Shaping a minibinder for bacterial translation initiation factor 2

This site on bacterial translation initiation factor 2 poses a mixed chemical problem. Its strands and loops expose hydrophobic side chains among lysines, arginines and glutamates, so a binder must cover greasy patches while accommodating the charges beside them.

Target sequence: MKGMLDPEYKESVIGHAEVRNTFKVSKVGTIAGCMVTSGKITRNAEARLVRDGIVVHEGKIDSLKRFKDDAKEVAQGYECGITLVSYTDVREGDVIEAYIMETVER

Starting design, a 92-residue helical minibinder: NRLRRLRRLRRLRRFLRRAGRRLIRAMENGENVDDVFDELEKEAPGNPGMPFIVTFLSYHVSADPDPESLKKFVKKVEKQYRKKERKYEKNQ

Here is the predicted structure of the unmutated complex.
Amino acid sequence: MKGMLDPEYKESVIGHAEVRNTFKVSKVGTIAGCMVTSGKITRNAEARLVRDGIVVHEGKIDSLKRFKDDAKEVAQGYECGITLVSYTDVREGDVIEAYIMETVER
Amino acid sequence: NRLRRLRRLRRLRRFLRRAGRRLIRAMENGENVDDVFDELEKEAPGNPGMPFIVTFLSYHVSADPDPESLKKFVKKVEKQYRKKERKYEKNQ
Repeated sequence: MKGMLDPEYKESVIGHAEVRNTFKVSKVGTIAGCMVTSGKITRNAEARLVRDGIVVHEGKIDSLKRFKDDAKEVAQGYECGITLVSYTDVREGDVIEAYIMETVER
Repeated sequence: NRLRRLRRLRRLRRFLRRAGRRLIRAMENGENVDDVFDELEKEAPGNPGMPFIVTFLSYHVSADPDPESLKKFVKKVEKQYRKKERKYEKNQ
């Protein structure tokens, strides 16, 4: 198998959410109460957690909720709840940058 | 200002208590909990922070749909709000 024959991938940033509040729920983890500030957050996106301009964590979104409902996506201007897979140190003021990996055709 | 922020936090804590009691009553009486969440959602527009409370309650109820567990959870979240309130009270 040759690297130049394999599919190439690129990141596409799709949105940003500001963490406005957090709560720890013992059976769930830390829930980030977020406002989506640009684009959208989707349930299937990857997330970078940015604190003071520095990426402090990168991983998968575990859940995305709008009010009581599990959401596939939440658009700019709306509040949502976000949990991250296996990461609990989310803090107020953090920015979640959502992105997807797309296959690039040659 | 600081007094406006303190008043908002106290309003959110009161909403949390009321929402929690309403959800607990629904669970105990066999009411449709989803209908109660729909009611609570209608109060949230124009009230910053209320959507987060509704969402946090929904996370707990989904994970542990027991009224006694919800009582304990509401008290935990109330403590968090009181801690934030005390920060503004200390800076008086």

All structures and outcomes here come from computation, not from experiment. Each variant carries one binder mutation and is compared with the current lead, initially the starting design. Only improvements are carried forward.

1. Problem: If P51→E were made in helix 3, would binding suffer? Solution: No, it is predicted to hold steady. Glutamate keeps proline's packing against target F67 and E79, adding a salt bridge to target R66 and hydrogen bonds to E79. Repulsion from E79 may cancel those gains.

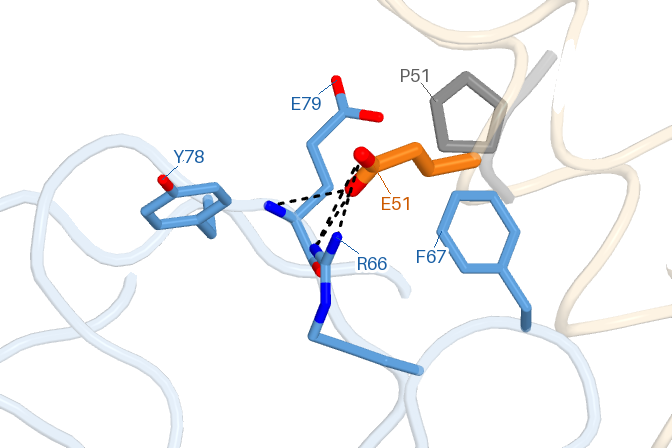
P51→E, with the old side chain gray, the new one orange, and target R66, F67, Y78 and E79 blue. The close-ups each come from a single predicted structure, whose polar contacts are dashed; the text follows the consensus of the predictions, so the two can differ.

2. Problem: How does T55→Y in helix 3 look for binding? Solution: Very poor; predicted binding deteriorates sharply. Threonine rests against target K65 and F67 and hydrogen-bonds to the F67 backbone. The variant cannot be placed reliably, suggesting that tyrosine is too large here.

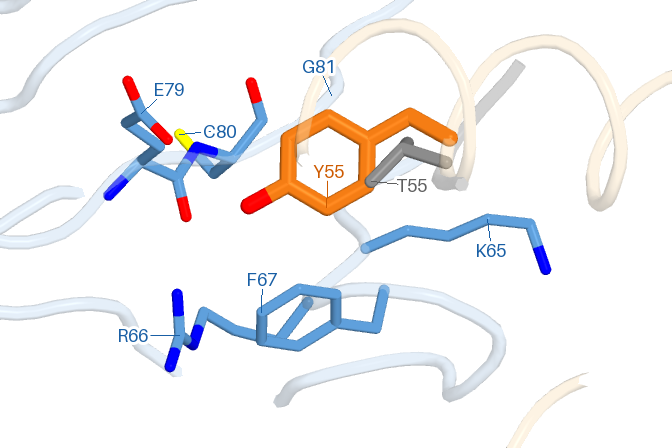
T55→Y with target K65, R66, F67 and E79.

3. Problem: Would you keep the loop variant P45→E or drop it? Solution: Keep it; predicted binding improves, making it the current lead. Proline has no stable target contact, whereas glutamate forms a salt bridge with target R66. The gain may come from reaching the target, from freeing the loop of proline, or both.

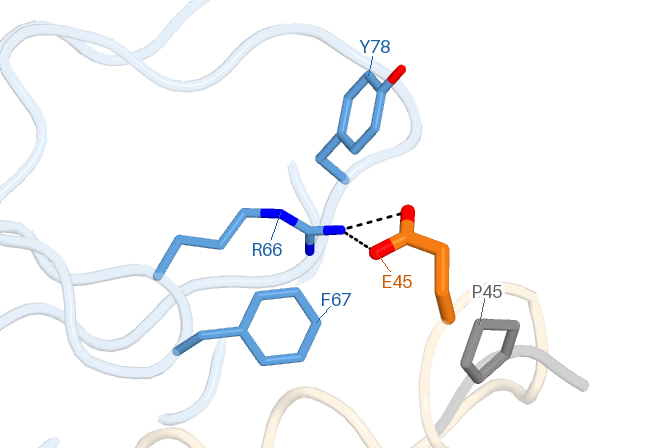
P45→E with target R66, F67 and Y78.

4. Problem: If F37→Q were made in helix 2, would binding suffer? Solution: No, it is expected to hold. Both side chains lie against target K68, so this contact apparently needs no aromatic ring.

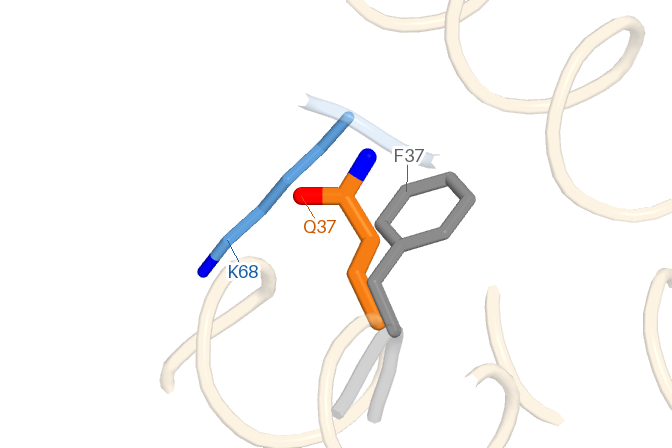
F37→Q with target K68.

5. Problem: How does E41→V in helix 2 look? Solution: Poor; modelled binding deteriorates. Valine still touches target F67, while binder F52 loses its backbone hydrogen bond to target E79. A short, branched side chain may suit this helical position less well, though the contacts leave the cause uncertain.

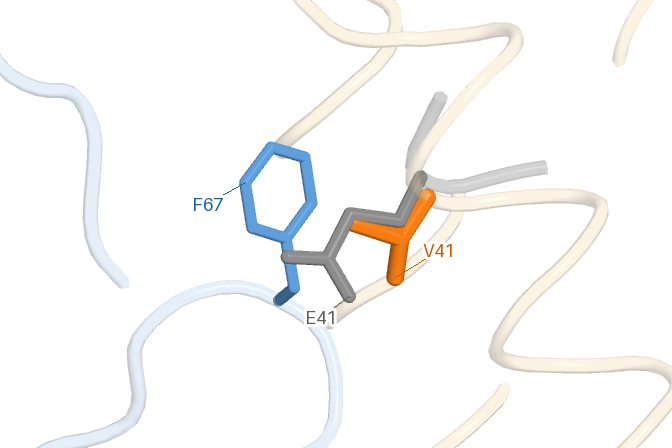
E41→V with target F67.

6. Problem: Would you keep the P51→R variant or drop it? Solution: Drop it; predicted binding suffers greatly. Arginine retains contact with target F67 and pairs with target E79, but brings positive charge close to target R66. Binder G49 and F52 also lose backbone hydrogen bonds to E79. Repulsion and bulk plausibly outweigh the new salt bridge.

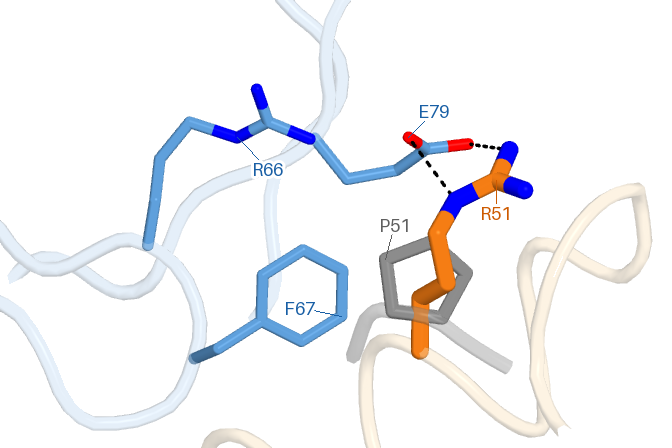
P51→R with target R66, F67 and E79.

7. Problem: If V77→W were made in helix 4, would binding suffer? Solution: Yes, it is predicted to weaken. Tryptophan meets target F23 as valine does, but hydrogen bonds from binder Q80 to the target T22 backbone and from binder Y81 to target N21 disappear. The large ring may displace these neighbours.

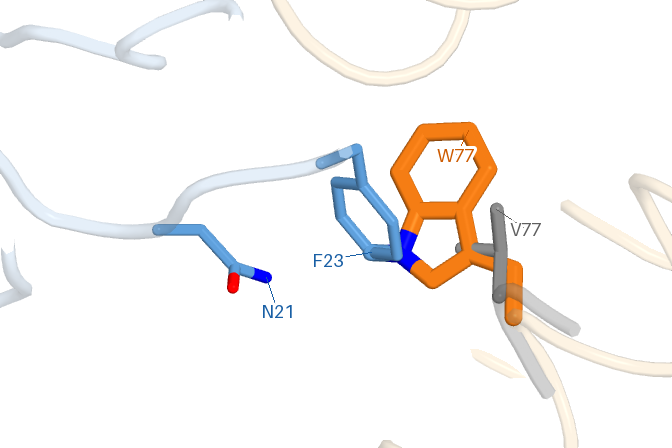
V77→W with target N21 and F23.

8. Problem: How does E41→Y look for binding? Solution: Very poor; computed binding falls steeply. Tyrosine stays against target F67 and adds a hydrogen bond to target R66, yet binder T55 loses contact with target K65, and binder F52 its backbone bond to target E79. Its bulk may disturb the seating of helix 3.

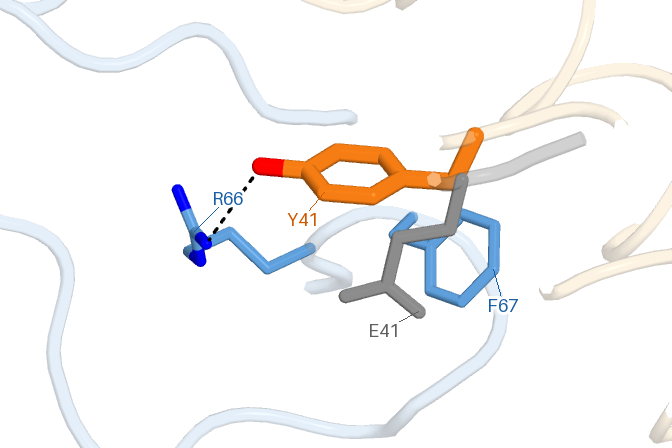
E41→Y with target R66 and F67.

9. Problem: Would you keep F56→A in helix 3 or drop it? Solution: Keep it; predicted binding improves, and this becomes the current lead. Phenylalanine touches target N21, F23, I31 and G33, and alanine only F23. However, binder F52, Y59 and H60 gain packing against target F23, S63 and V25, respectively. Removing the ring probably lets the helix settle closer.

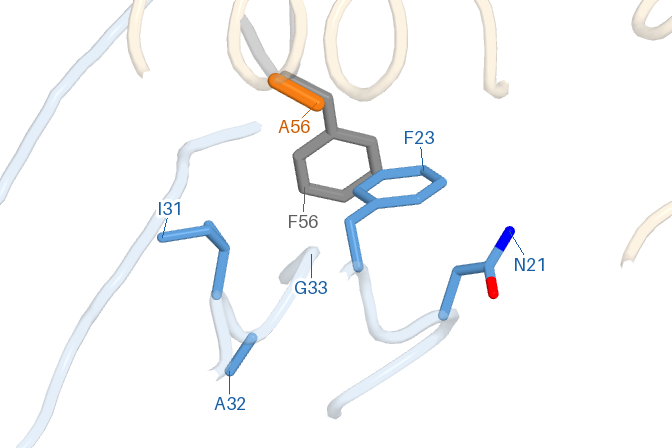
F56→A with target N21, F23, I31 and G33.

10. Problem: If E41→H were made, would binding suffer? Solution: No, modelled binding holds steady. Histidine preserves the contact with target F67, so negative charge seems dispensable. Valine and tyrosine touch F67 too, which suggests that shape decides the fit.

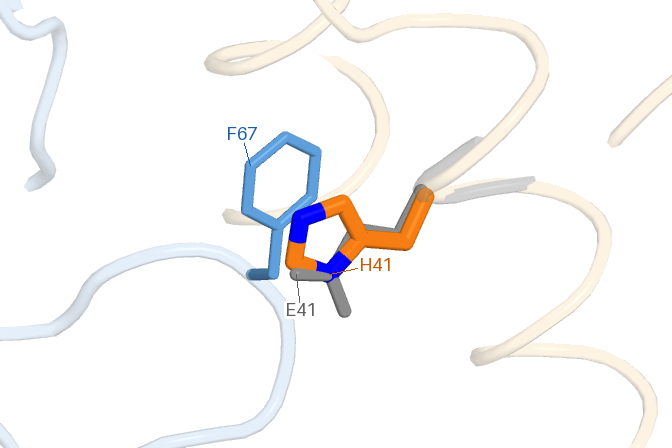
E41→H with target F67.

11. Problem: How does A44→I in helix 2 look? Solution: Very poor; predicted binding is much weaker. Isoleucine still meets target F67, but binder E45 loses its salt bridge to target R66, and binder F52 and Y59 lose hydrogen bonds to target E79 and G81. The larger side chain may wedge the surfaces apart.

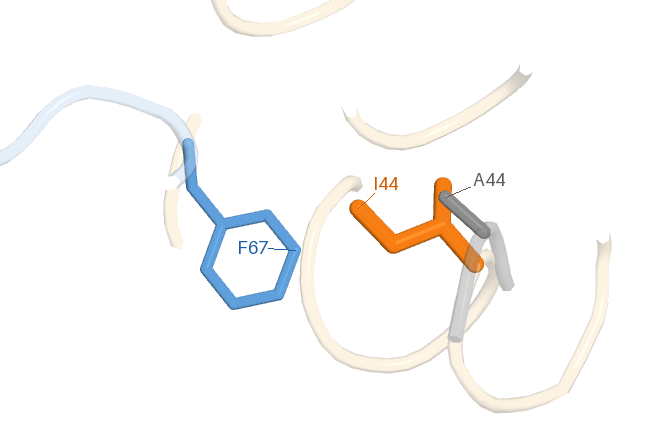
A44→I with target F67.

12. Problem: Would you keep Y81→G in helix 4 or drop it? Solution: Either way; predicted binding hardly shifts, so the current lead stays. Glycine gives up tyrosine's hydrogen bond to target N21 and makes no lasting contact, implying that this bond contributes little.

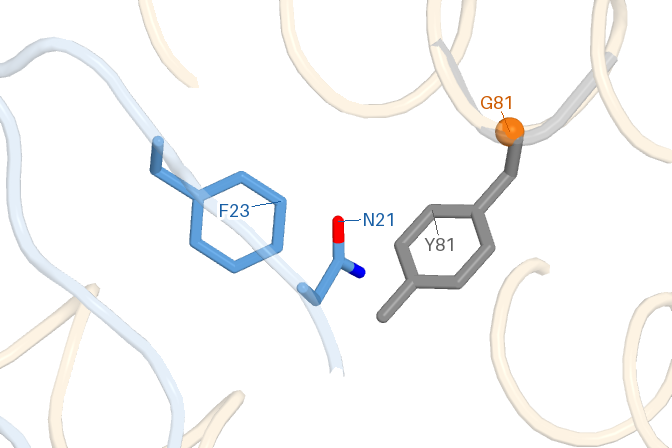
Y81→G with target N21 and F23.

13. Problem: If P51→I were made, would binding suffer? Solution: No, it is expected to stay level. Isoleucine covers target F67 and E79 as proline does. Binder G49 and F52 lose their backbone bonds to E79, so that loss alone is unlikely to explain the arginine result.

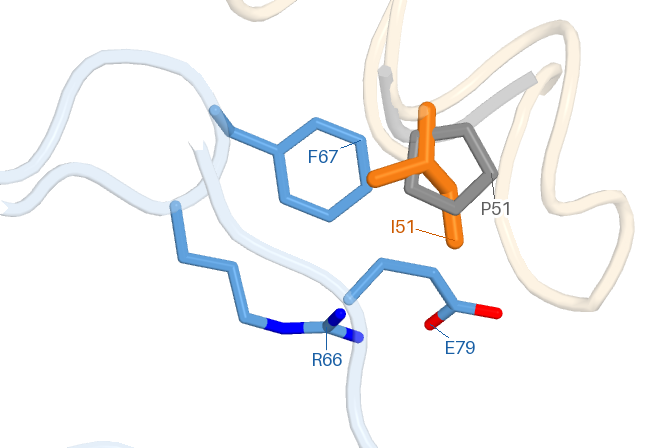
P51→I with target R66, F67 and E79.

14. Problem: How does D34→L in helix 2 look? Solution: Unremarkable, with predicted binding unchanged. Aspartate only grazes target K68, while leucine rests against it, and binder E41 gains a salt bridge to it. Binder H60 loses contact with target V25, possibly offsetting these additions.

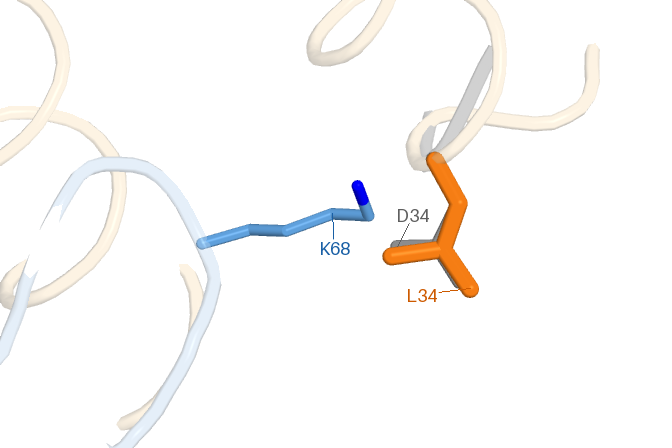
D34→L with target K68.

15. Problem: Would you keep the Y81→M variant or drop it? Solution: Either way; computed binding is about the same, and tyrosine stays. Methionine loses the hydrogen bond to target N21 and finds no consistent partner, again at little apparent cost.

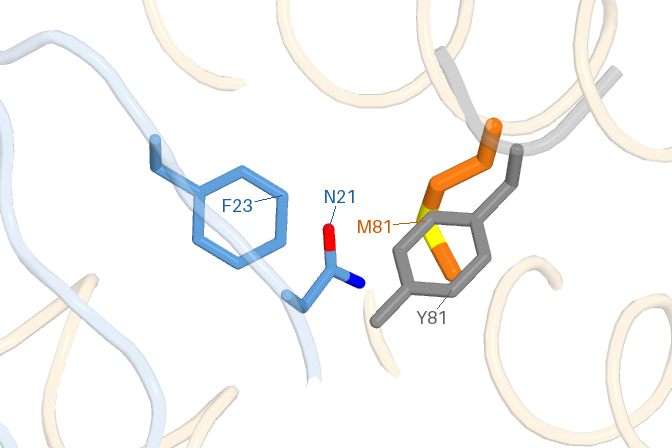
Y81→M with target N21 and F23.

16. Problem: If Y81→F were made, would binding suffer? Solution: No, it is predicted to hold. Removing the hydroxyl trades the bond to target N21 for packing against target F23, with no evident advantage to either.

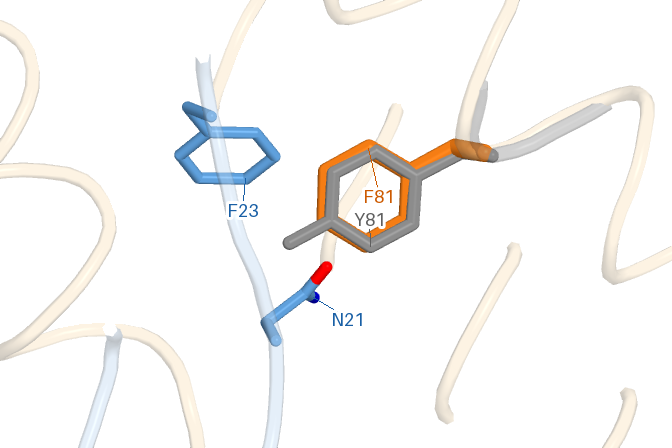
Y81→F with target N21 and F23.

17. Problem: How does E45→L look for binding? Solution: Unremarkable, with modelled binding unchanged. Leucine exchanges the salt bridge with target R66 for hydrophobic contact with target F67. Either interaction may serve, or the main benefit may lie in replacing proline.

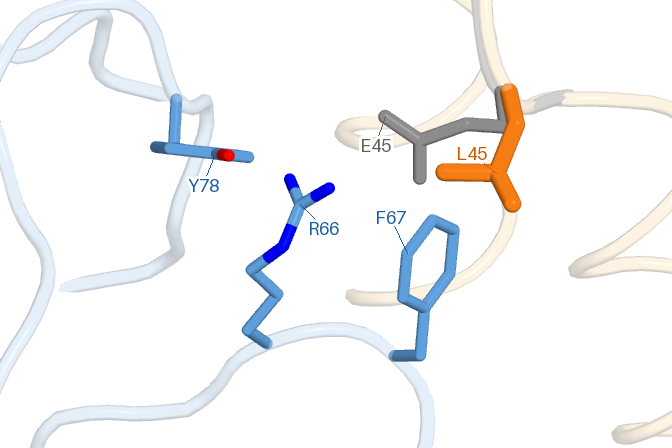
E45→L with target R66, F67 and Y78.

18. Problem: Would you keep F52→L in helix 3 or drop it? Solution: Keep it; predicted binding improves, giving a new current lead. Leucine retains packing against target F23, G33, C34 and E79 and reaches target C80, while giving up target R20 and the backbone bond to E79. The smaller aliphatic group probably fits these strands more snugly than a flat ring.

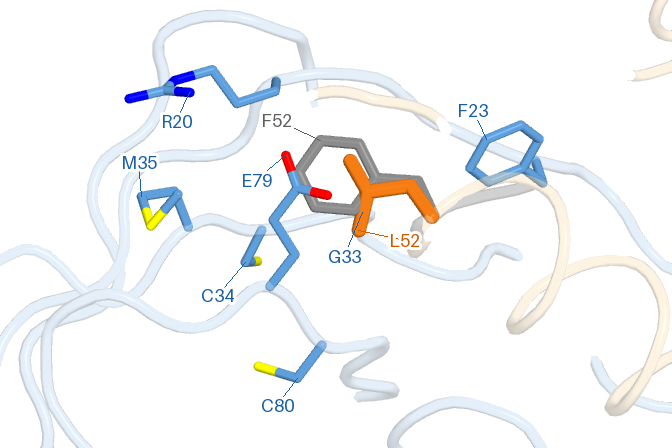
F52→L with target R20, F23, G33, C34, E79 and C80.

19. Problem: If A63→M were made in helix 3, would binding suffer? Solution: No, it is expected to hold steady. Methionine lies against target K27 and V28, which alanine only brushes, but binder D64 loses its contact with K27. The exchange appears roughly even.

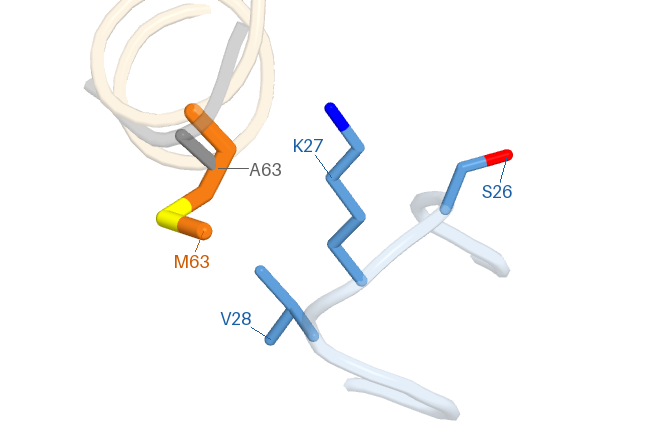
A63→M with target S26, K27 and V28.

The best design overall combines P45→E, F56→A and F52→L. It is predicted to bind far better than the starting design, and its interface is modelled with confidence.

Final sequence: NRLRRLRRLRRLRRFLRRAGRRLIRAMENGENVDDVFDELEKEAEGNPGMPLIVTALSYHVSADPDPESLKKFVKKVEKQYRKKERKYEKNQ

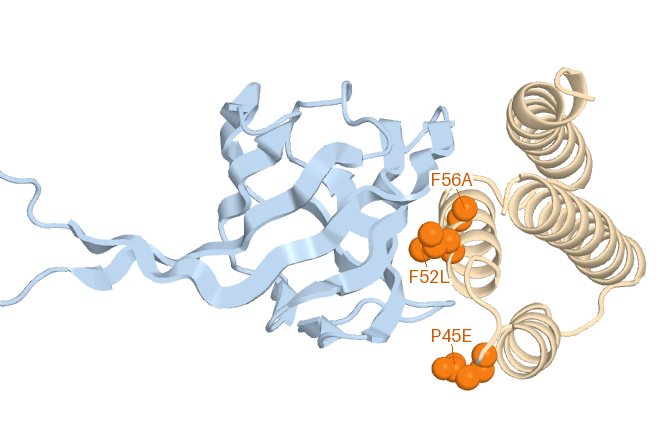
The final complex, with the target pale blue, the binder pale orange, and side chains that differ from the start as orange spheres.

What does this target want from a binder? The predictions favor helix 3 seated closely on the target's strands, with leucine at binder position 52 and alanine at 56 in place of phenylalanines. They also favor compact residues near target F67: alanine at binder 44, and threonine at 55, which bonds to the target backbone. Binder position 45 does well with glutamate facing target R66 or leucine against F67, while 41 accepts glutamate or histidine. Valine suits binder 77, against target F23.

Binder Y59 spans target V28, I31, K65 and T83, and binder Q80 and K84 supply polar contacts around target N21, although no variant tests them. Binder positions 34, 37, 63 and 81 tolerate the mutations tried, and 51 accepts proline, glutamate or isoleucine.

The predictions argue against arginine at binder 51, valine or tyrosine at 41, and added bulk at 44, 55 or 77. On this surface, they favor side chains that leave their neighbours room to fit, even at the cost of some contacts of their own.